Interviewer: The target is the integrase catalytic domain of human Gypsy retrotransposon integrase-like protein 1.

Its sequence is: KVENPWSLVTVDLMGPFHTSNRSHVYAIIMTDLFTKWIVILPLCDVSASEVSKAIINIFFLYGPPQKIIMDQRDEFIQQINIELYRLFGIKQIVISHTSGTVNPTESTPNTIKAFLSKHCADHPNNWDDHLSAVSFAFNVTHLEPTKNTPYFQMFSRN

The starting design, a 66-residue minibinder, is: SKLEEILDKFDELLIKYLGEEGLKKVEEDMPYSEILKIYRKAWKESTDEELNVFRELVKVLREEFD

Folding the sequences together gives this model.
């Protein structure tokens, strides 16, 4: 069991949505299973270049995780980024819904997915405007035990 | 809607730290790392009342989408 922030991370893909005014069609949700920190990134497409660029930018911010977990139904993200994961030494774990062994007790990613589905319908041209507000609100609500160890500590980083 | 009202409060918070021109830049193409810095600063410098907007957003999202 890993106690470092950003060591065991899930990656989920959402979309396609209506193409926004900034040309976004998809979004990725990345969740740290230990800290529950959430990153939401809009994407213009699901090409290897676009997905890799988005993920690498997060790796430069937090470091690469030790393991990335994804649903088998998002297999093309898995296929697109296998070389990236090998270069960074990241173990890719693909889980099946039929296995049922690990349903996270955390429902937050599902809440965000439902929100985005409705928000895109209501705001097809600018659904991507408040993604960071949503993720940050969850990140500070889940991590607000005291003001002396705030969210940006990511549980054990100083 | 209640959700849209809360998101407007987030825009007002960003205007406090960035100005209106800065908010437009965030909406156009600011990298995630820079947006995160802005929200972290707002989180640290805001009053308890302003911080409630984060909790209200989570509450509304859970009520509407859980």
């Amino acid at each position: 069991k890993v106690e470092n922030p950003w060591s065991l991370v899930t990656v989920d893909l959402m979309g396609p949505f209506h193409t926004s005014n900034r040309s976004h069609v998809y979004a990725i949700i990345m969740t740290d299973l230990f800290t529950k920190w959430i990153v939401i990134l809009p994407l213009c497409d699901v090409s290897a270049s676009e997905v890799s660029k988005a993920i690498i930018n997060i790796f430069f911010l937090y470091g690469p995780p030790q393991k990335i977990i994804m649903d088998q139904r998002d297999e093309f993200i898995q296929q697109i980024n296998i070389e990236l994961y090998r270069l960074f030494g990241i173990k890719q774990i693909v889980i099946s819904h039929t296995s049922g062994t690990v349903n996270p007790t955390e429902s937050t990613p599902n809440t965000i997915k439902a929100f985005l589905s409705k928000h895109c319908a209501d705001h097809p041209n600018n659904w991507d405007d408040h993604l960071s507000a949503v993720s940050f609100a969850f990140n500070v609500t889940h991590l607000e035990p005291t003001k002396n160890t705030p969210y940006f500590q990511m549980f054990s980083r100083n | 809607s209640k959700l849209e009202e809360i998101l407007d409060k987030f825009d007002e918070l960003l205007i406090k730290y960035l100005g209106e021109e800065g908010l437009k830049k965030v909406e156009e193409d600011m990298p995630y790392s820079e947006i995160l810095k802005i929200y972290r600063k707002a989180w640290k410098e805001s009053t308890d009342e302003e911080l409630n907007v984060f909790r209200e957003l989570v509450k509304v999202l859970r009520e509407e989408f859980d």

Where does it sit?

Designer: On a mostly helical surface rich in nonpolar side chains, including the target's F115, F136 and V140. All structures and binding outcomes here are computed predictions, not measurements.

Interviewer: The first candidate pairs S46M, in a binder loop, with L51K, in helix 4. Neither original residue steadily touches the target. Is this bad news for binding?

Designer: No, the prediction is good news, and this becomes the incumbent, the best design so far. Neither new residue makes steady contact, though binder Y32 gains a hydrogen bond to target W37 and packing against Y62. The benefit may be indirect, and neither mutation can take sole credit.

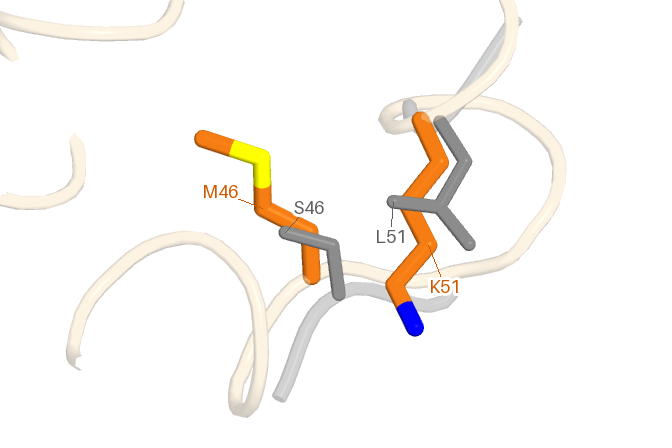
S46M and L51K, with old side chains gray and new ones orange; target residues, blue in close-ups, are too distant to appear here. Throughout, dashed lines are the polar contacts of just the one model drawn; the text goes by what most predictions agree on, which may be fewer bonds.

Interviewer: Binder F65, in helix 4, rests against target T111, A114, F115 and K118. What is the expected outcome of F65I?

Designer: Likely impaired binding relative to the incumbent. Isoleucine keeps T111 and A114 but loses F115 and K118, probably because it lacks the ring's reach.

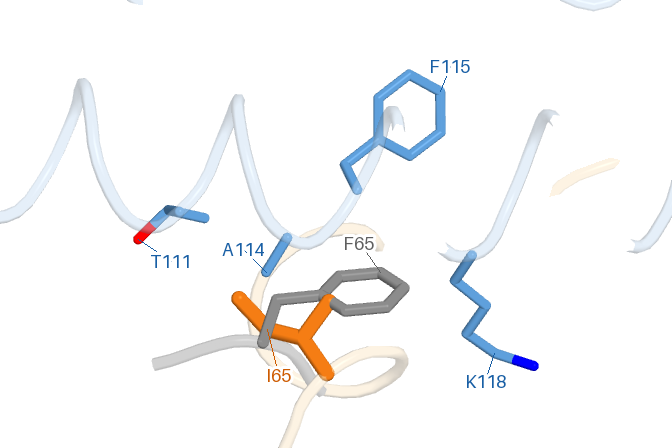
F65I beside target T111, A114, F115 and K118.

Interviewer: Does replacing that same ring through F65V give better affinity than the incumbent has?

Designer: No, poorer predicted affinity. Valine holds only target T111. New salt bridges elsewhere apparently cannot make up for the lost packing, so F65 stays.

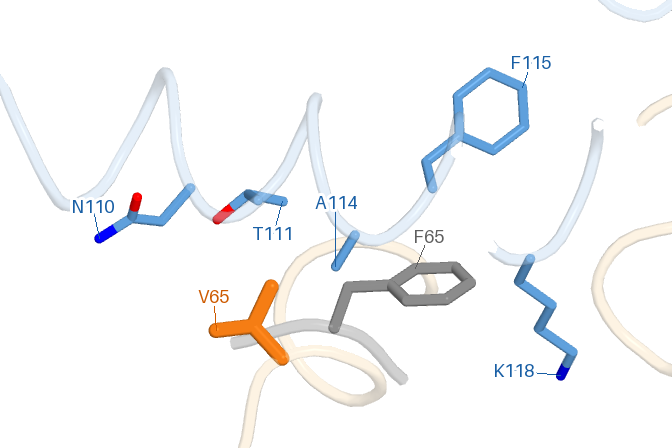
F65V with target N110, T111, A114, F115 and K118.

Interviewer: Binder R55, in helix 4, grazes target T141. Should I expect R55Q to boost binding?

Designer: No, expect no real change. Glutamine settles against T141, but that extra contact seems to be worth little. The incumbent stands.

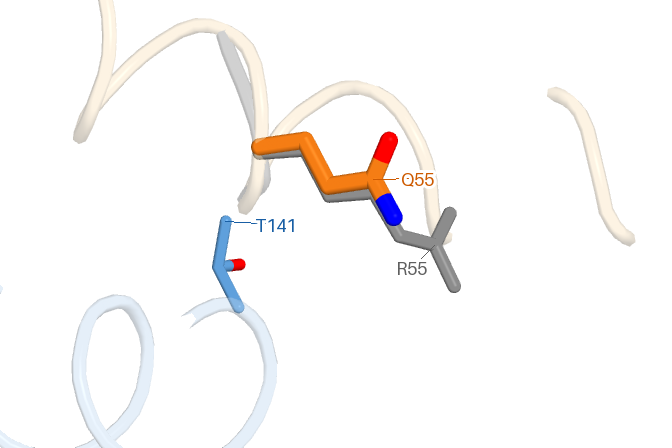
R55Q beside target T141.

Interviewer: Binder F10, in helix 1, lies against target A133. How would F10A change the interaction?

Designer: It is predicted to strengthen it slightly, making this the incumbent. Alanine only brushes A133, but the binder shifts: its L7 reaches target F115, and its L14 meets S132 and F136. Removing the bulky ring may let the helix seat better.

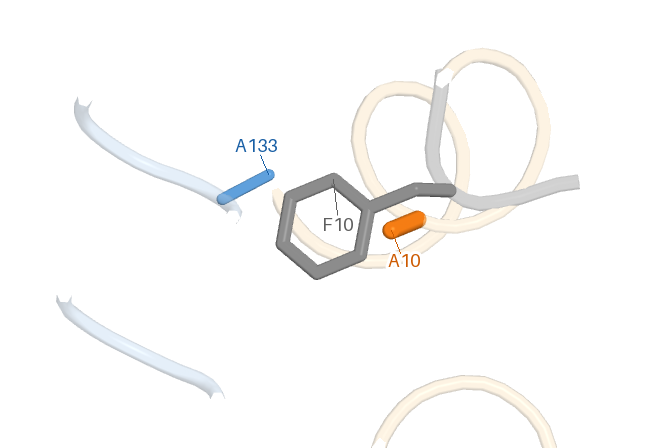
F10A beside target A133.

Interviewer: Binder F65 still covers target T111, A114, F115 and K118. Does F65L reduce affinity?

Designer: Yes, it reduces the predicted affinity, so F65 remains. Leucine misses F115 and K118, and binder D66 loses its hydrogen bond to T111. Being hydrophobic seems insufficient unless the side chain spans the patch.

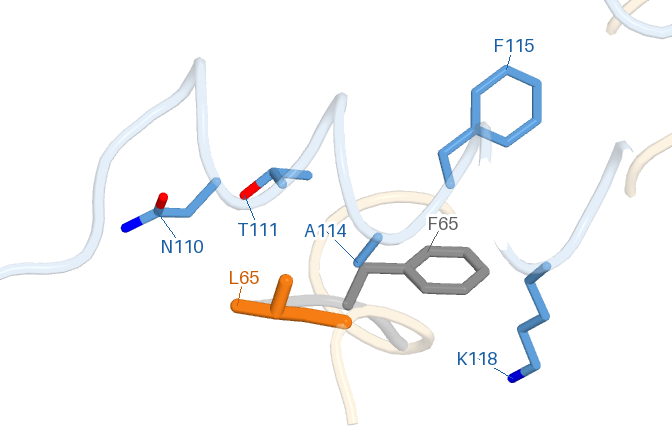
F65L with target N110, T111, A114, F115 and K118.

Interviewer: In the incumbent, the terminal residue D66 hydrogen-bonds to target T111. Is D66N bad news?

Designer: Neither good nor bad, as modelled. Asparagine keeps that bond, suggesting it does not need a negative charge. The mutation is not carried forward.

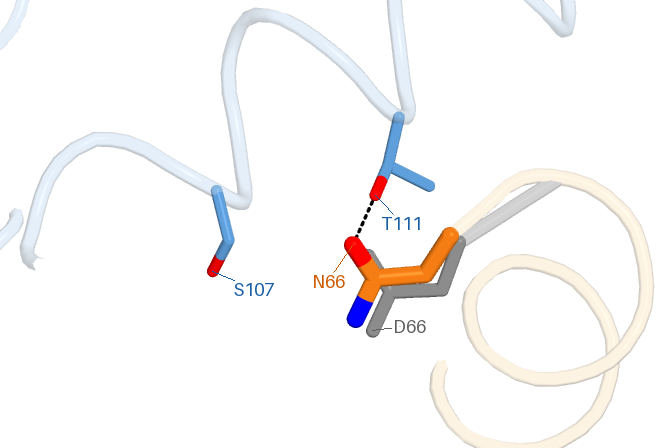
D66N near target S107 and T111.

Interviewer: Binder W43, in helix 3, contacts target F136, V140 and E144. Give me the expected outcome of W43N.

Designer: Likely comparable to the incumbent, which stays. Asparagine only skims target V140, E144 and F152. Either the large ring contributes little, or new contacts elsewhere, such as a hydrogen bond from binder E27 to the backbone of target S132, offset its loss.

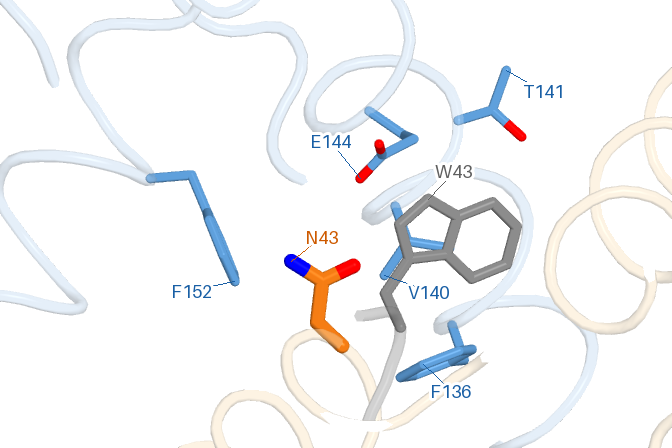
W43N among target F136, V140, T141, E144 and F152.

Interviewer: Binder A10 lightly touches target A133, while V58, in helix 4, sits against target A137 and F138. Do A10W and V58F together give better affinity?

Designer: No, far poorer predicted affinity, and both are dropped. The binder cannot be placed reliably, so its new contacts are unknown. Large rings facing the target's small alanines might crowd the interface, but I cannot separate the two mutations.

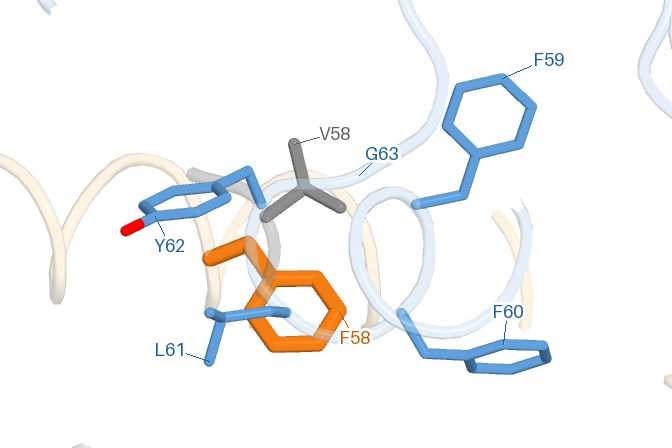
V58F, with the old binder laid onto the new pose, near target F59, F60, L61, Y62 and G63.

Interviewer: Binder D29, in a loop, makes only glancing contact with target L61. Should I expect a boost from D29G?

Designer: Yes, a slight boost is likely, and this becomes the incumbent. Glycine's contact with L61 is just as faint, so the contacts do not explain it. Its backbone freedom might ease the turn.

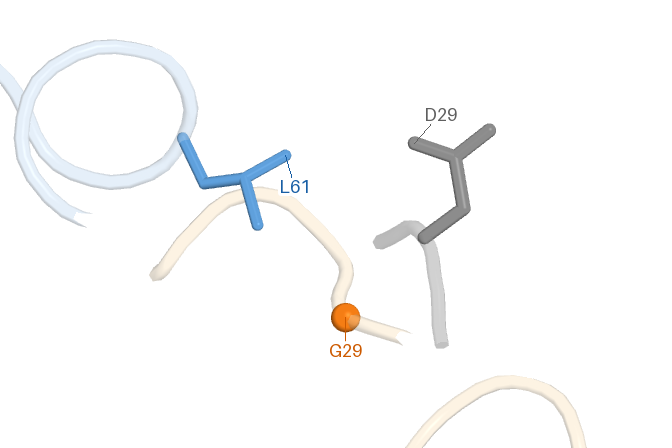
D29G beside target L61.

Interviewer: Binder L14, in helix 1, lies on target S132, A133 and F136, and binder W43 on F136 and V140. How would L14W with W43I change the interaction?

Designer: They are predicted to weaken it, so neither is kept. Tryptophan retains leucine's partners and adds a hydrogen bond to S132, while isoleucine leaves F136 and touches target V140 and P145. Binder E27 loses its own bond to S132, so the new bond may be merely a trade. Neither mutation can be singled out.

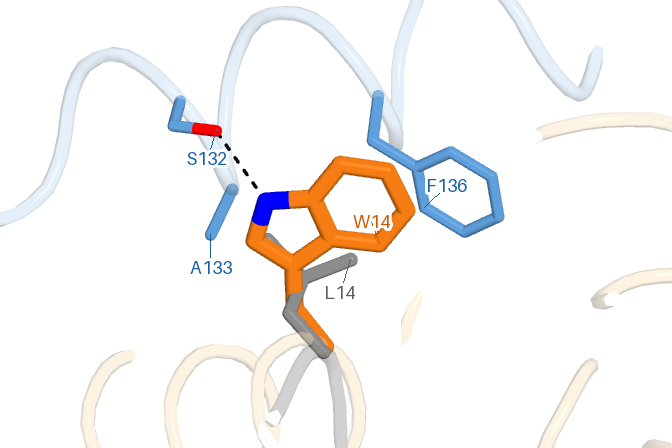
L14W against target S132, A133 and F136.

Interviewer: With binder W43 still on target F136 and V140, does W43Y reduce affinity?

Designer: No, predicted affinity stays about as it is. Tyrosine keeps both contacts and hydrogen-bonds to target E144. That bond may gain little over bonding to water, and W43 stays.

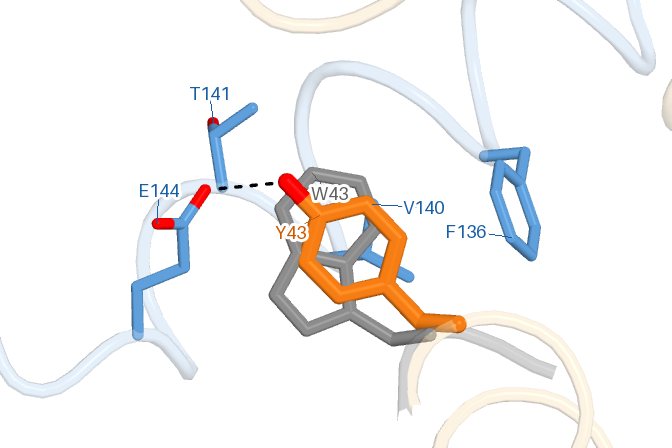
W43Y with target F136, V140, T141 and E144.

Interviewer: Binder F65 spans target T111, A114, F115 and K118. Is F65V bad news now that the incumbent carries F10A and D29G?

Designer: Neither good nor bad in this prediction, and the incumbent holds. This time valine contacts A114, F115 and K118. The earlier, weaker replacements all lost F115 and K118, which suggests that reaching them matters more than having a ring. The binder's shifted seating may bring them within range.

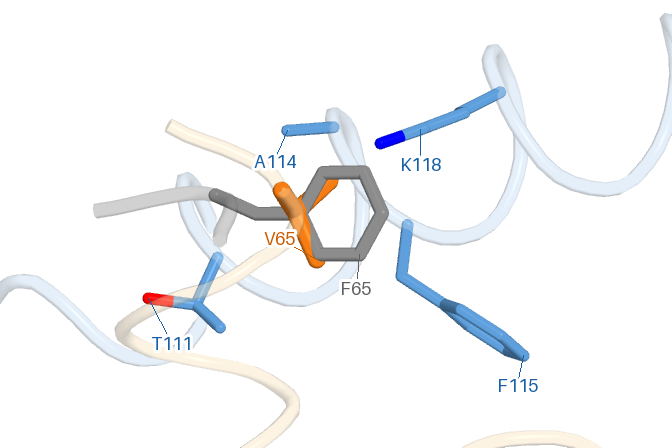
F65V beside target T111, A114, F115 and K118.

Interviewer: And the expected outcome of F65W, enlarging the ring on that same patch?

Designer: Likely comparable, so F65 is retained. Tryptophan covers the same target residues as phenylalanine, and the extra bulk appears to add nothing.

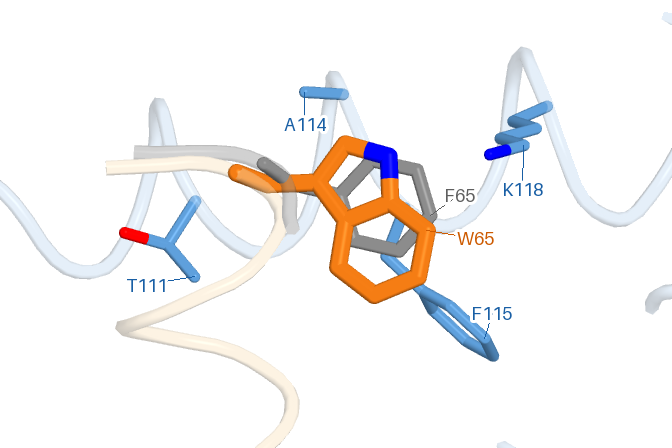
F65W beside target T111, A114, F115 and K118.

Interviewer: Binder D11, in helix 1, hydrogen-bonds to target H130. Does D11W give better affinity?

Designer: No, about equal computed affinity, and D11 stays. Tryptophan keeps a hydrogen bond and also leans on H130, but binder L7 loses target F115 and H130. Gain and loss may cancel.

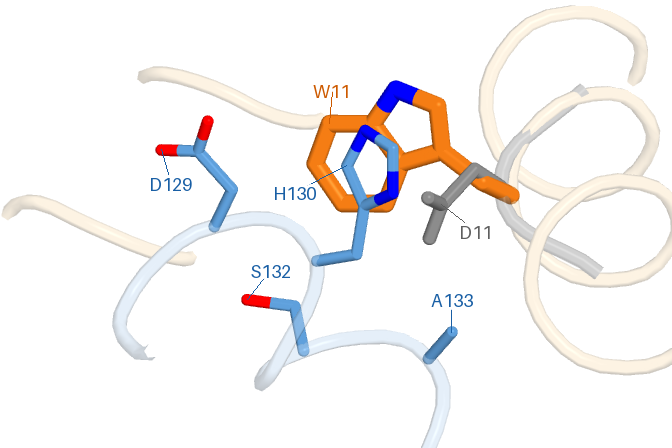
D11W near target D129, H130, S132 and A133.

Interviewer: Binder E27, in helix 2, touches and hydrogen-bonds to target S132. Binder L36, in helix 3, nestles against target W37, L143 and F152. Should I expect E27T with L36M to boost binding?

Designer: No, expect little change. Threonine preserves the hydrogen bond and methionine the nonpolar contacts, so each seems to fill its predecessor's role. Neither is adopted.

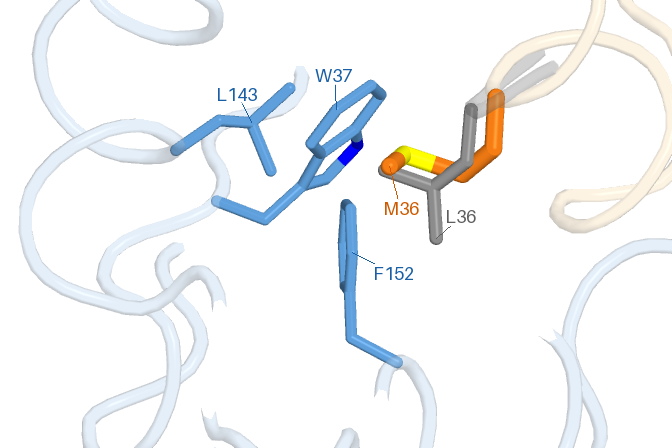
L36M among target W37, L143 and F152.

Interviewer: Which design comes out best overall?

Designer: The one carrying F10A, D29G, S46M and L51K. It is predicted to bind far better than the start, with a confidently modelled interface in which binder M46 now rests on target F136.

Its sequence is: SKLEEILDKADELLIKYLGEEGLKKVEEGMPYSEILKIYRKAWKEMTDEEKNVFRELVKVLREEFD

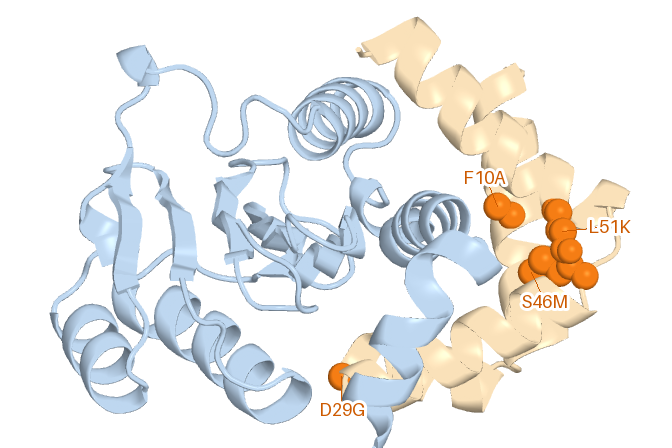
The final complex, with the target pale blue, the binder pale orange and side chains that differ from the start as orange spheres.

Interviewer: What does this target want from a binder?

Designer: The predictions favor broad nonpolar coverage. Binder F54, L57, V58 and L61 cover the target's V134 and F136 to F138, while binder L3 and L7 meet F115, and L14 lies on S132, A133 and F136. Binder Y32, I35, L36 and Y39 gather around target W37. Hydrogen bonds join binder positions 4, 11, 27 and 66 to target H123, H130, S132 and T111, and the last three accept other side chains that keep the bond.

At binder position 65, they favor a hydrophobic side chain reaching target F115 and K118, as phenylalanine consistently does. They also favor M46 and K51 as a pair and, slightly, alanine at 10 and glycine at 29. Position 43 tolerates asparagine or tyrosine, and 55 tolerates glutamine. They argue against losing reach at 65, combining L14W with W43I, and above all putting large rings at 10 and 58 together.